Biochemist: The target is subunit beta of translation initiation factor IF-2, from a Candidatus Aenigmatarchaeota archaeon: MKYEELLDEAFKKITKKESGDRFSPPQPEIEIEGEKTLVKNFLKIAEYIKRDPKHFSKYLMKSLASSGEINNGVLVFFSKLKREQITNRIEAYIKSYVICKFCKEPDTKLEKKDRIYIIKCEACGATYGAEG

The starting design is a 75-residue minibinder: SEELLKDYLEFAADKIKLMAEIDAQMKKEIGELKAKIGEKAPKEFEEKASEMIFKMNVIFNRFNYLLRRMKKKIN

Structure prediction before any mutation:
Amino acid sequence: MKYEELLDEAFKKITKKESGDRFSPPQPEIEIEGEKTLVKNFLKIAEYIKRDPKHFSKYLMKSLASSGEINNGVLVFFSKLKREQITNRIEAYIKSYVICKFCKEPDTKLEKKDRIYIIKCEACGATYGAEG
Amino acid sequence: SEELLKDYLEFAADKIKLMAEIDAQMKKEIGELKAKIGEKAPKEFEEKASEMIFKMNVIFNRFNYLLRRMKKKIN
């Protein structure tokens, strides 16, 4: 049996064992309060994806072109933003910083080493640089 | 439970068997690739061989990760 066929067979066995663990981050709970937009469950989302709320919020503020702060687990944007805008940027963050680019599993950690962010996948052991 | 332990041991045996087959086949195909392009395209050979080794290590680590998770469920 050829090498690539053996790899595919092994991946099938691995995937079959993992099928019961669905990755489904909490949906953002959005509230507009005057000229501010709140993500009320922001800390719960950050904890689910296992990311530092400061790194996650900094990415969102930059990509949505809005300043903000974290208050008691709520991310507050100092501008009016639509739910779709926030949801799309959260999905982009997860794709770029949480999902392993090699095995596509969400079991990763983000570490800062010497001013460089590094993603380490706990499912496949891959380590690679992240921008951020 | 005894069913969880049996499932763990069967998956561990699958890992041992499959990883041995993968390692043996990888070494065979790296050798064939070296004979084919090792002199005329040595950088291409090194890149392809490194990719093959990397893919094997990805599979090995995923097996071990799942075995650790399964063992936690037993305990």

Where do they meet?

Structural biologist: The binder's two helices cover a helical stretch of the target that presents Tyr3, Leu6, Leu7, Phe11 and Ile14. Helix 2 also reaches target loops bearing Phe102, Cys103, Glu105, Asp107, Ala123 and Cys124. All structures and outcomes here are computed predictions, not laboratory measurements.

Biochemist: What happens when binder Phe54 goes to Val?

Structural biologist: Phe54, in helix 2, rests against target Phe102. The mutation is predicted to be tolerated. Valine makes no lasting target contact, so the ring seems dispensable here. With nothing gained, the starting design remains the current lead.

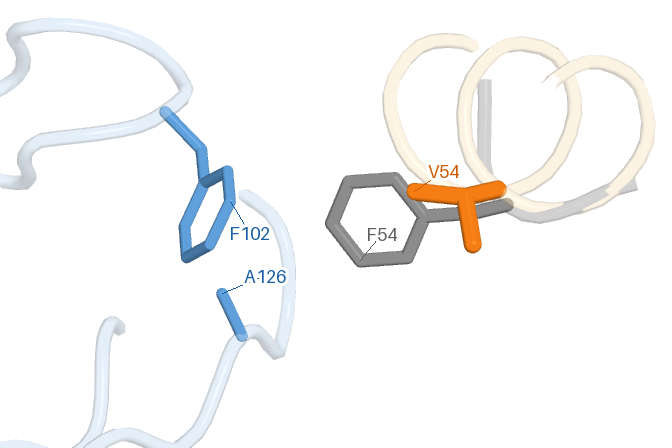
Phe54 to Val near target Phe102 and Ala126, with the old side chain gray, the new one orange and target residues blue. Throughout, dashed lines are the polar contacts of just the one model drawn; only those that persist from model to model count as bonds in the text.

Biochemist: What about binder Phe11 to Tyr, Glu29 to Lys and Met52 to Ala together?

Structural biologist: Binder Phe11 touches target Lys17, while Glu29 and Met52 pack against and hydrogen-bond to target Tyr3 from different helices. By the model, this design is less likely to bind, and it is dropped. It has no reliable placement on the target. Disturbing Tyr3's surroundings may be responsible, but the mutations cannot be separated.

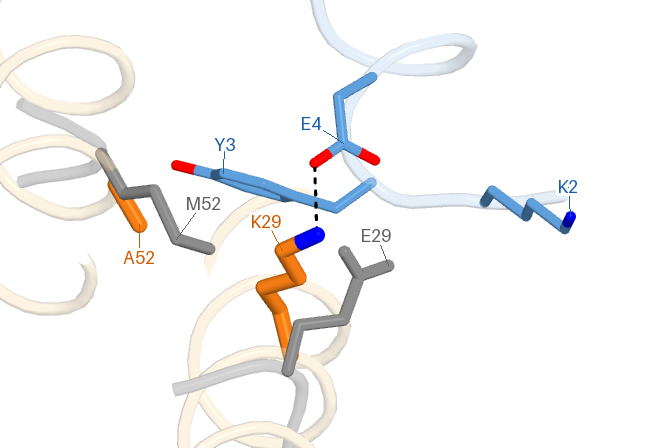
Glu29 to Lys and Met52 to Ala beside target Lys2, Tyr3 and Glu4.

Biochemist: And binder Gln25 to Met?

Structural biologist: Gln25, in helix 1, lies against target Lys2, Tyr3 and Leu6. Replacing it is predicted to be severely damaging, so the current lead stands. No convincing complex emerges, leaving no contacts to explain why.

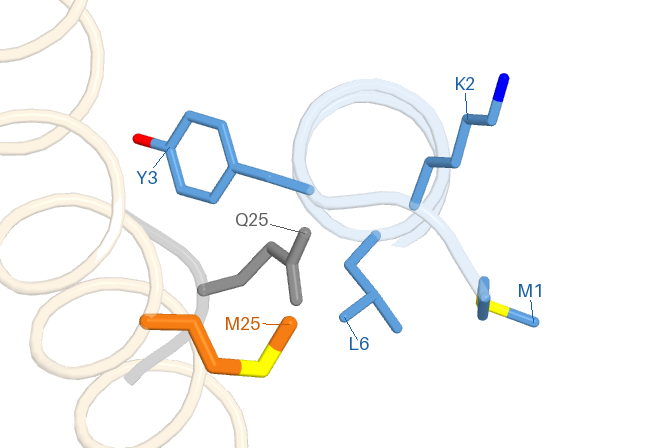
Gln25 to Met among target Met1, Lys2, Tyr3 and Leu6.

Biochemist: How does binder Val58 to Ile fare?

Structural biologist: Val58 meets target Cys124 from helix 2. The design is about as likely to bind, by the model, and is not adopted. Isoleucine touches the same cysteine, suggesting room for an extra carbon but little use for it.

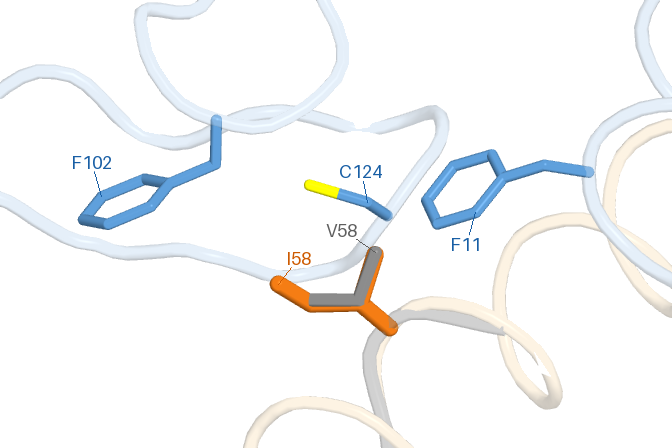
Val58 to Ile with target Phe11, Phe102 and Cys124.

Biochemist: Suppose binder Phe63 goes to Leu.

Structural biologist: Phe63, also in helix 2, leans on target Ile14. The swap is predicted to be tolerated, without displacing the current lead. Leucine still reaches Ile14, so a smaller hydrophobic residue appears sufficient. Elsewhere, binder Ile59 gains contact with target Leu7, while binder Asp14 loses its salt bridge to target Lys13.

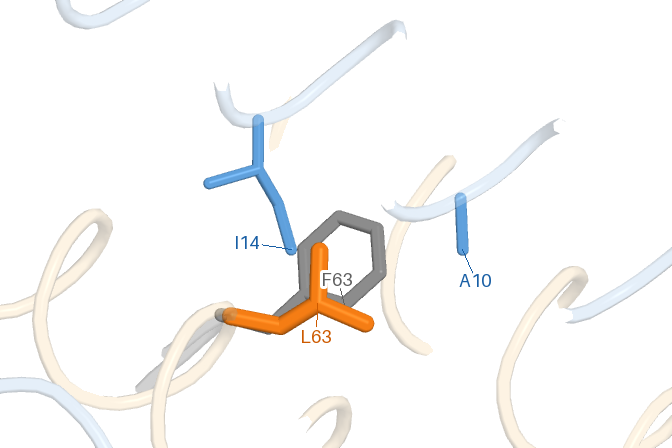
Phe63 to Leu beside target Ala10 and Ile14.

Biochemist: What of binder Glu29 to Asp, Tyr65 to Trp and Leu66 to Met?

Structural biologist: Glu29 hydrogen-bonds to target Tyr3's backbone, Tyr65 hydrogen-bonds to target Asp107, and Leu66 touches target Ile14 and Glu18. The combination is predicted to be neutral and is not carried forward. Both hydrogen bonds disappear, but tryptophan still covers target Asp107 and Ala123, and methionine lies against target Lys17 and Glu18. That packing may offset the losses.

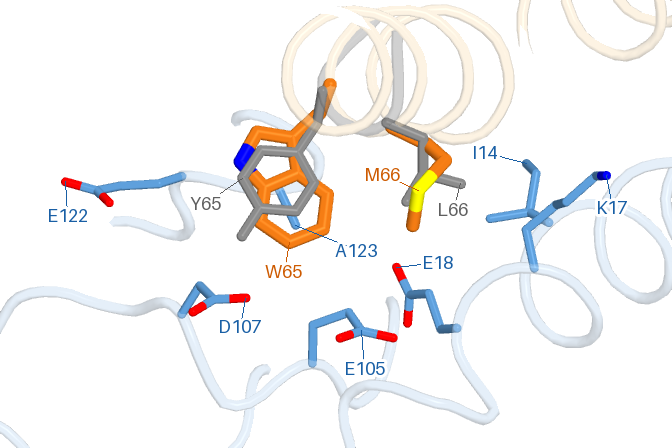
Tyr65 to Trp and Leu66 to Met near target Ile14, Lys17, Glu18, Asp107 and Ala123.

Biochemist: And binder Leu5 to Arg, Gln25 to Met and Arg62 to Leu?

Structural biologist: Leu5, in helix 1, has no stable target partner, and Gln25 touches target Lys2, Tyr3 and Leu6. Arg62, in helix 2, sits between the target's Phe11 and Ile14 and its loop residues Cys103, Ala123 and Cys124, forming salt bridges with target Glu18 and Glu105. This design is far more likely to bind, by the model, and becomes the current lead.

Arg5 stays off the interface, and Met25 keeps glutamine's neighbors. Leu62 gives up the salt bridges but retains the nonpolar contacts. Leucine plausibly suits this greasy patch better than a charge that is costly to bury, though no design isolates that mutation. Gln25 to Met was damaging alone, so its effect seems to depend on context.

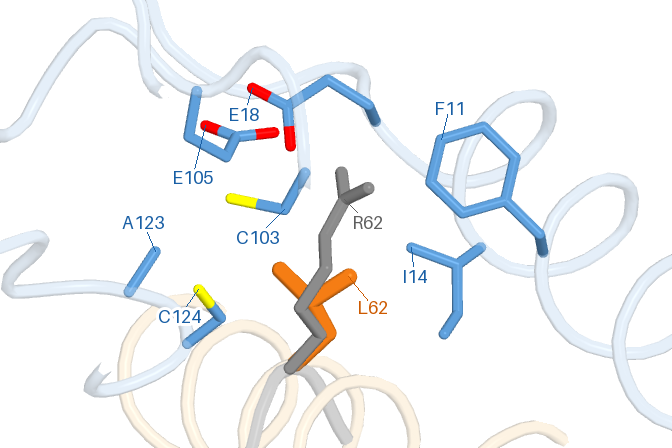
Arg62 to Leu among target Phe11, Ile14, Glu18, Cys103, Glu105, Ala123 and Cys124.

Biochemist: From there, what does binder Tyr65 to Leu do?

Structural biologist: Tyr65 now lies over target Asp107, Glu122 and Ala123, hydrogen-bonding to Asp107. The mutation is predicted to be strongly damaging and is discarded. Leucine loses the hydrogen bond and the Glu122 contact, although binder Arg69 gains a salt bridge to target Asp107. The tolerated tryptophan design also lacked that hydrogen bond, so a broad aromatic face may matter more.

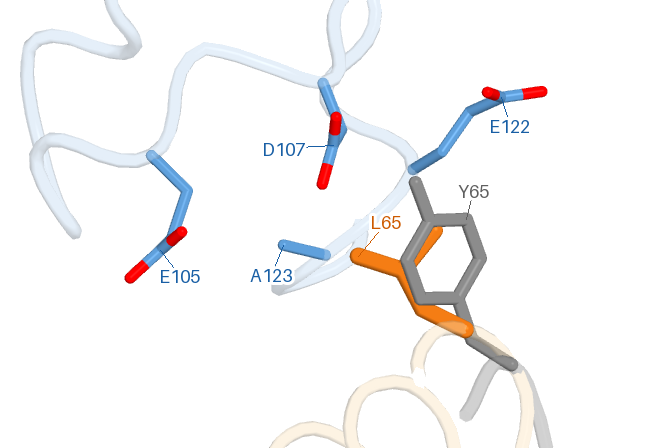
Tyr65 to Leu with target Glu105, Asp107, Glu122 and Ala123.

Biochemist: How about binder Phe54 to Met, Leu62 to Asn and Met70 to Ala?

Structural biologist: Phe54 touches target Phe102 and Ala126, Leu62 occupies the nonpolar patch, and Met70 meets target Lys17. Binding becomes far less likely, by the model, so the current lead stays. The binder's position is uncertain. A polar amide in that patch is a reasonable suspect, but the other mutations may contribute.

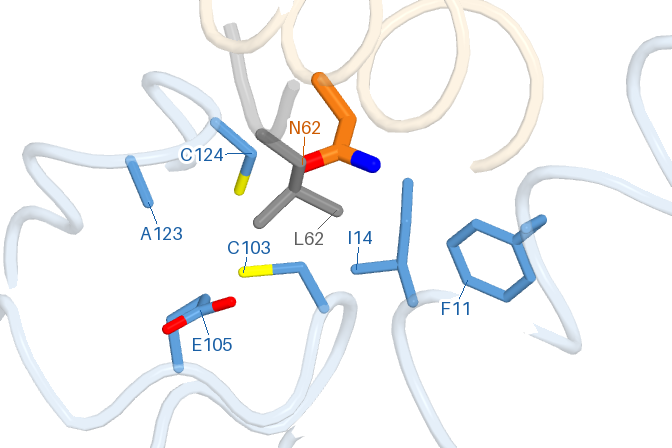
Leu62 to Asn near target Phe11, Ile14, Cys103 and Cys124.

Biochemist: Take binder Glu29 to Asp, Phe54 to Leu and Lys55 to Gly.

Structural biologist: Glu29 holds target Tyr3, and Phe54 covers target Phe102 and Ala126. Lys55, in helix 2, pairs with target Glu4 and lies along target Leu7. The set is predicted to be damaging and is left behind. Asp29 and Gly55 only graze the target, and Leu54 has no lasting contact. Shortening positions 29 and 54 was tolerated earlier, which points toward accumulated losses or the glycine, which removes a salt bridge and is poor in helices.

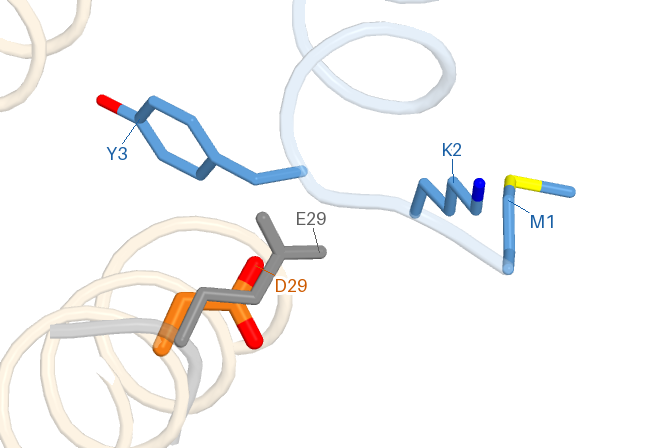
Glu29 to Asp beside target Met1, Lys2 and Tyr3.

Biochemist: What if binder Phe63 goes to Arg?

Structural biologist: That replaces the ring against target Ile14. By the model, the design is much less likely to bind, and it is not kept. No dependable arrangement is found. Since leucine was tolerated, the likely problem is placing a charge against a hydrophobic surface.

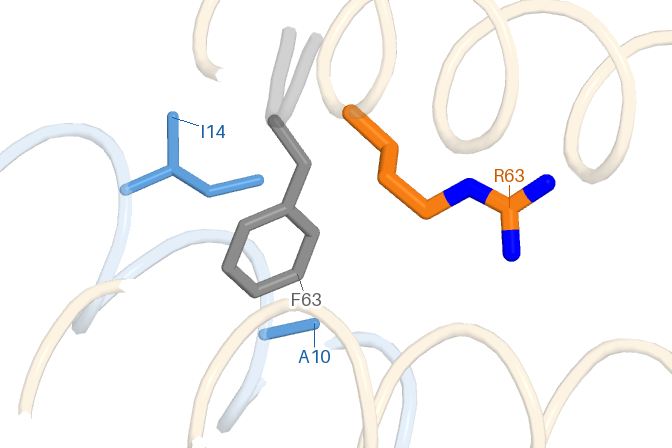
Phe63 to Arg near target Ala10 and Ile14.

Biochemist: And binder Glu29 to Thr, Lys55 to Arg and Leu62 to Asn?

Structural biologist: The old residues engage the target's Tyr3, Glu4 and nonpolar patch, respectively. Together the mutations are predicted to be highly damaging, and none is retained. The complex is too uncertain to read contacts from. Both designs containing Asn62 fare badly, which fits a hydrophobic preference there without proving it.

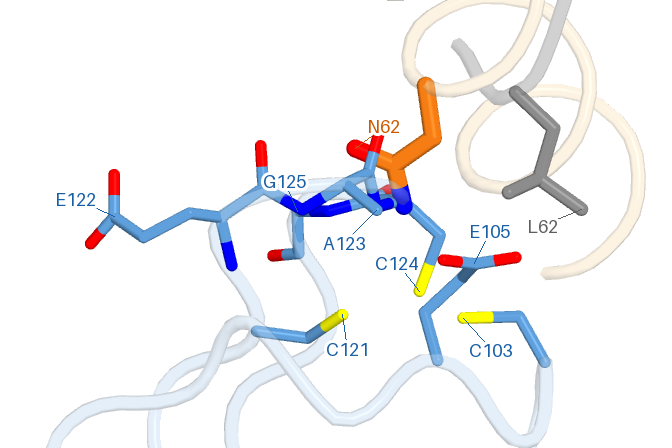
Leu62 to Asn, laid onto the earlier design's pose, near target Cys103, Glu105, Ala123 and Cys124.

Biochemist: What comes of binder Asn61 to Arg?

Structural biologist: Asn61, in helix 2, hydrogen-bonds to the backbone of target Cys124. This mutation is predicted to be damaging, so asparagine stays. Arginine still touches the cysteine but loses the bond, and binder Phe54 parts from target Ala126. The short amide probably has the reach that this backbone requires.

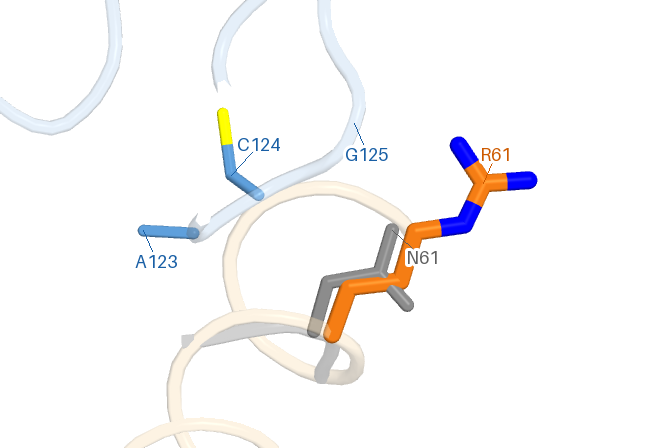
Asn61 to Arg alongside target Ala123, Cys124 and Gly125.

Biochemist: How about binder Leu66 to His?

Structural biologist: In the current lead, Leu66 touches only target Ile14. The mutation is predicted to be advantageous, and this design takes over as the current lead. Histidine keeps that contact and adds hydrogen bonds to target Ser19 and Glu105, though binder Ile59 loses touch with target Ile14. A ring with polar nitrogens seems suited to this border between nonpolar surface and polar loops.

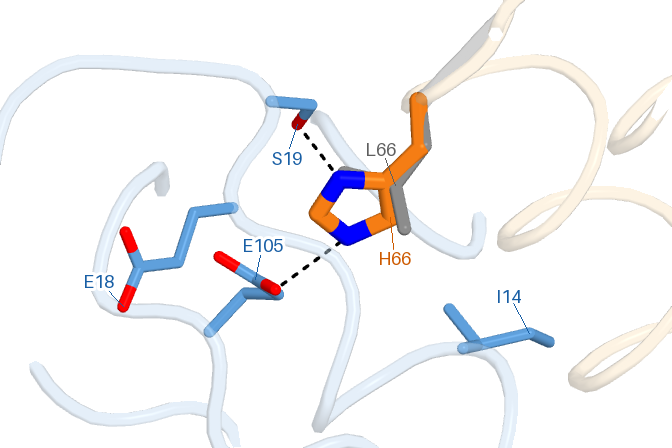
Leu66 to His among target Ile14, Glu18, Ser19 and Glu105.

Biochemist: And binder Val58 to Glu?

Structural biologist: Val58 still sits against target Cys124. The model makes this design far less likely to bind, so valine remains. Glutamate reaches the same cysteine, but binder Phe54 loses target Phe102. Given that isoleucine was tolerated, the cost probably comes from partly burying a carboxylate.

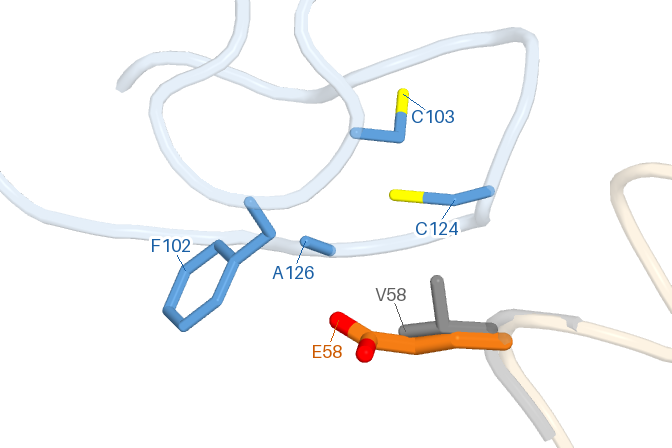
Val58 to Glu with target Phe102, Cys103, Cys124 and Ala126.

Biochemist: What about binder Phe11 to Gly, Asp14 to Gln and Glu21 to Asp?

Structural biologist: Along helix 1, Phe11 touches target Ile14 and Lys17, Asp14 forms a salt bridge with target Lys13, and Glu21 meets target Leu6. The trio is predicted to be damaging and is set aside. Gly11 and Gln14 make no persistent contact, and Asp21 merely brushes target Leu6. New helix 2 contacts with target Phe102 and Leu7 apparently cannot compensate, though no single mutation can be blamed.

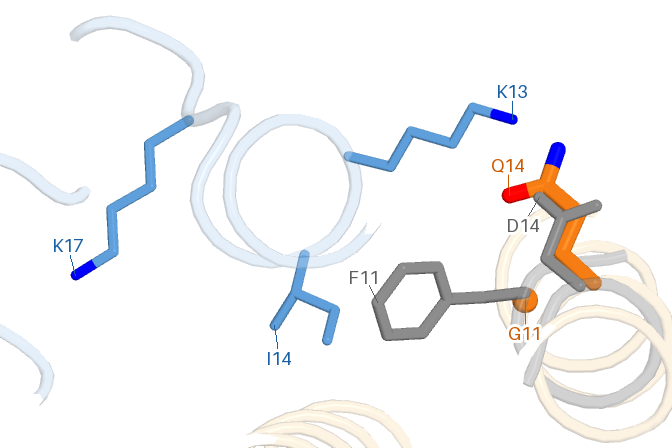
Phe11 to Gly and Asp14 to Gln opposite target Lys13, Ile14 and Lys17.

Biochemist: How does binder Met56 to Phe fare?

Structural biologist: Met56, in helix 2, just skims target Tyr3 and Leu7. Phenylalanine is predicted to be tolerated, leaving the current lead unchanged. Its backbone hydrogen-bonds to target Tyr3 and binder Ile59 gains target Leu7, while binder Glu21 loses target Leu6. These shifts may cancel out.

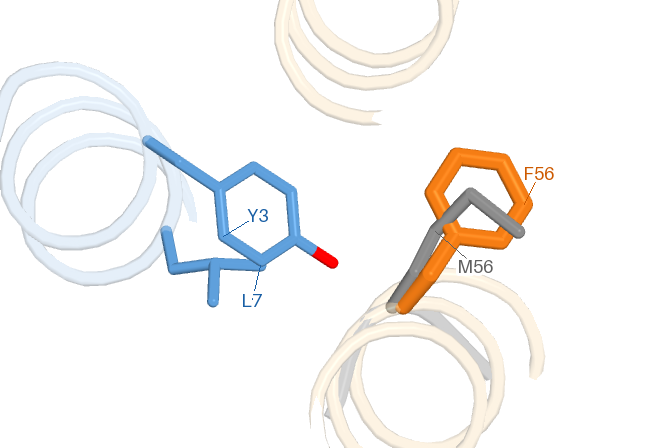
Met56 to Phe beside target Tyr3 and Leu7.

Biochemist: Which design is best overall?

Structural biologist: The one carrying Leu5 to Arg, Gln25 to Met, Arg62 to Leu and Leu66 to His. By the model, it is far more likely to bind than the starting design, and its interface is confidently predicted. Its sequence is: SEELRKDYLEFAADKIKLMAEIDAMMKKEIGELKAKIGEKAPKEFEEKASEMIFKMNVIFNLFNYHLRRMKKKIN

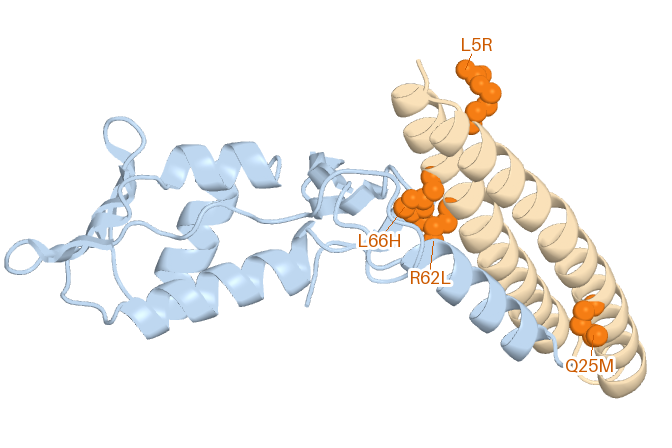
The whole final complex, with the target pale blue, the binder pale orange and side chains that differ from the start as orange spheres.

Biochemist: So what does this target want from a binder?

Structural biologist: The predictions favor a hydrophobic center on binder helix 2: leucine at 62, valine or isoleucine at 58, and phenylalanine or leucine at 63. Around it, they favor an aromatic ring at 65 over target Asp107, Asn61 bonding to target Cys124's backbone, and His66 reaching target Ser19 and Glu105.

Along the target's helical stretch, they favor keeping binder Phe11 and Glu21 for packing, Asp14 and Lys55 for salt bridges, and Glu29 and Met52 around target Tyr3, though that evidence comes from combined mutations. They disfavor glutamate at 58, arginine at 61 or 63, leucine at 65, probably a polar residue at 62, and trimming several contacting side chains at once.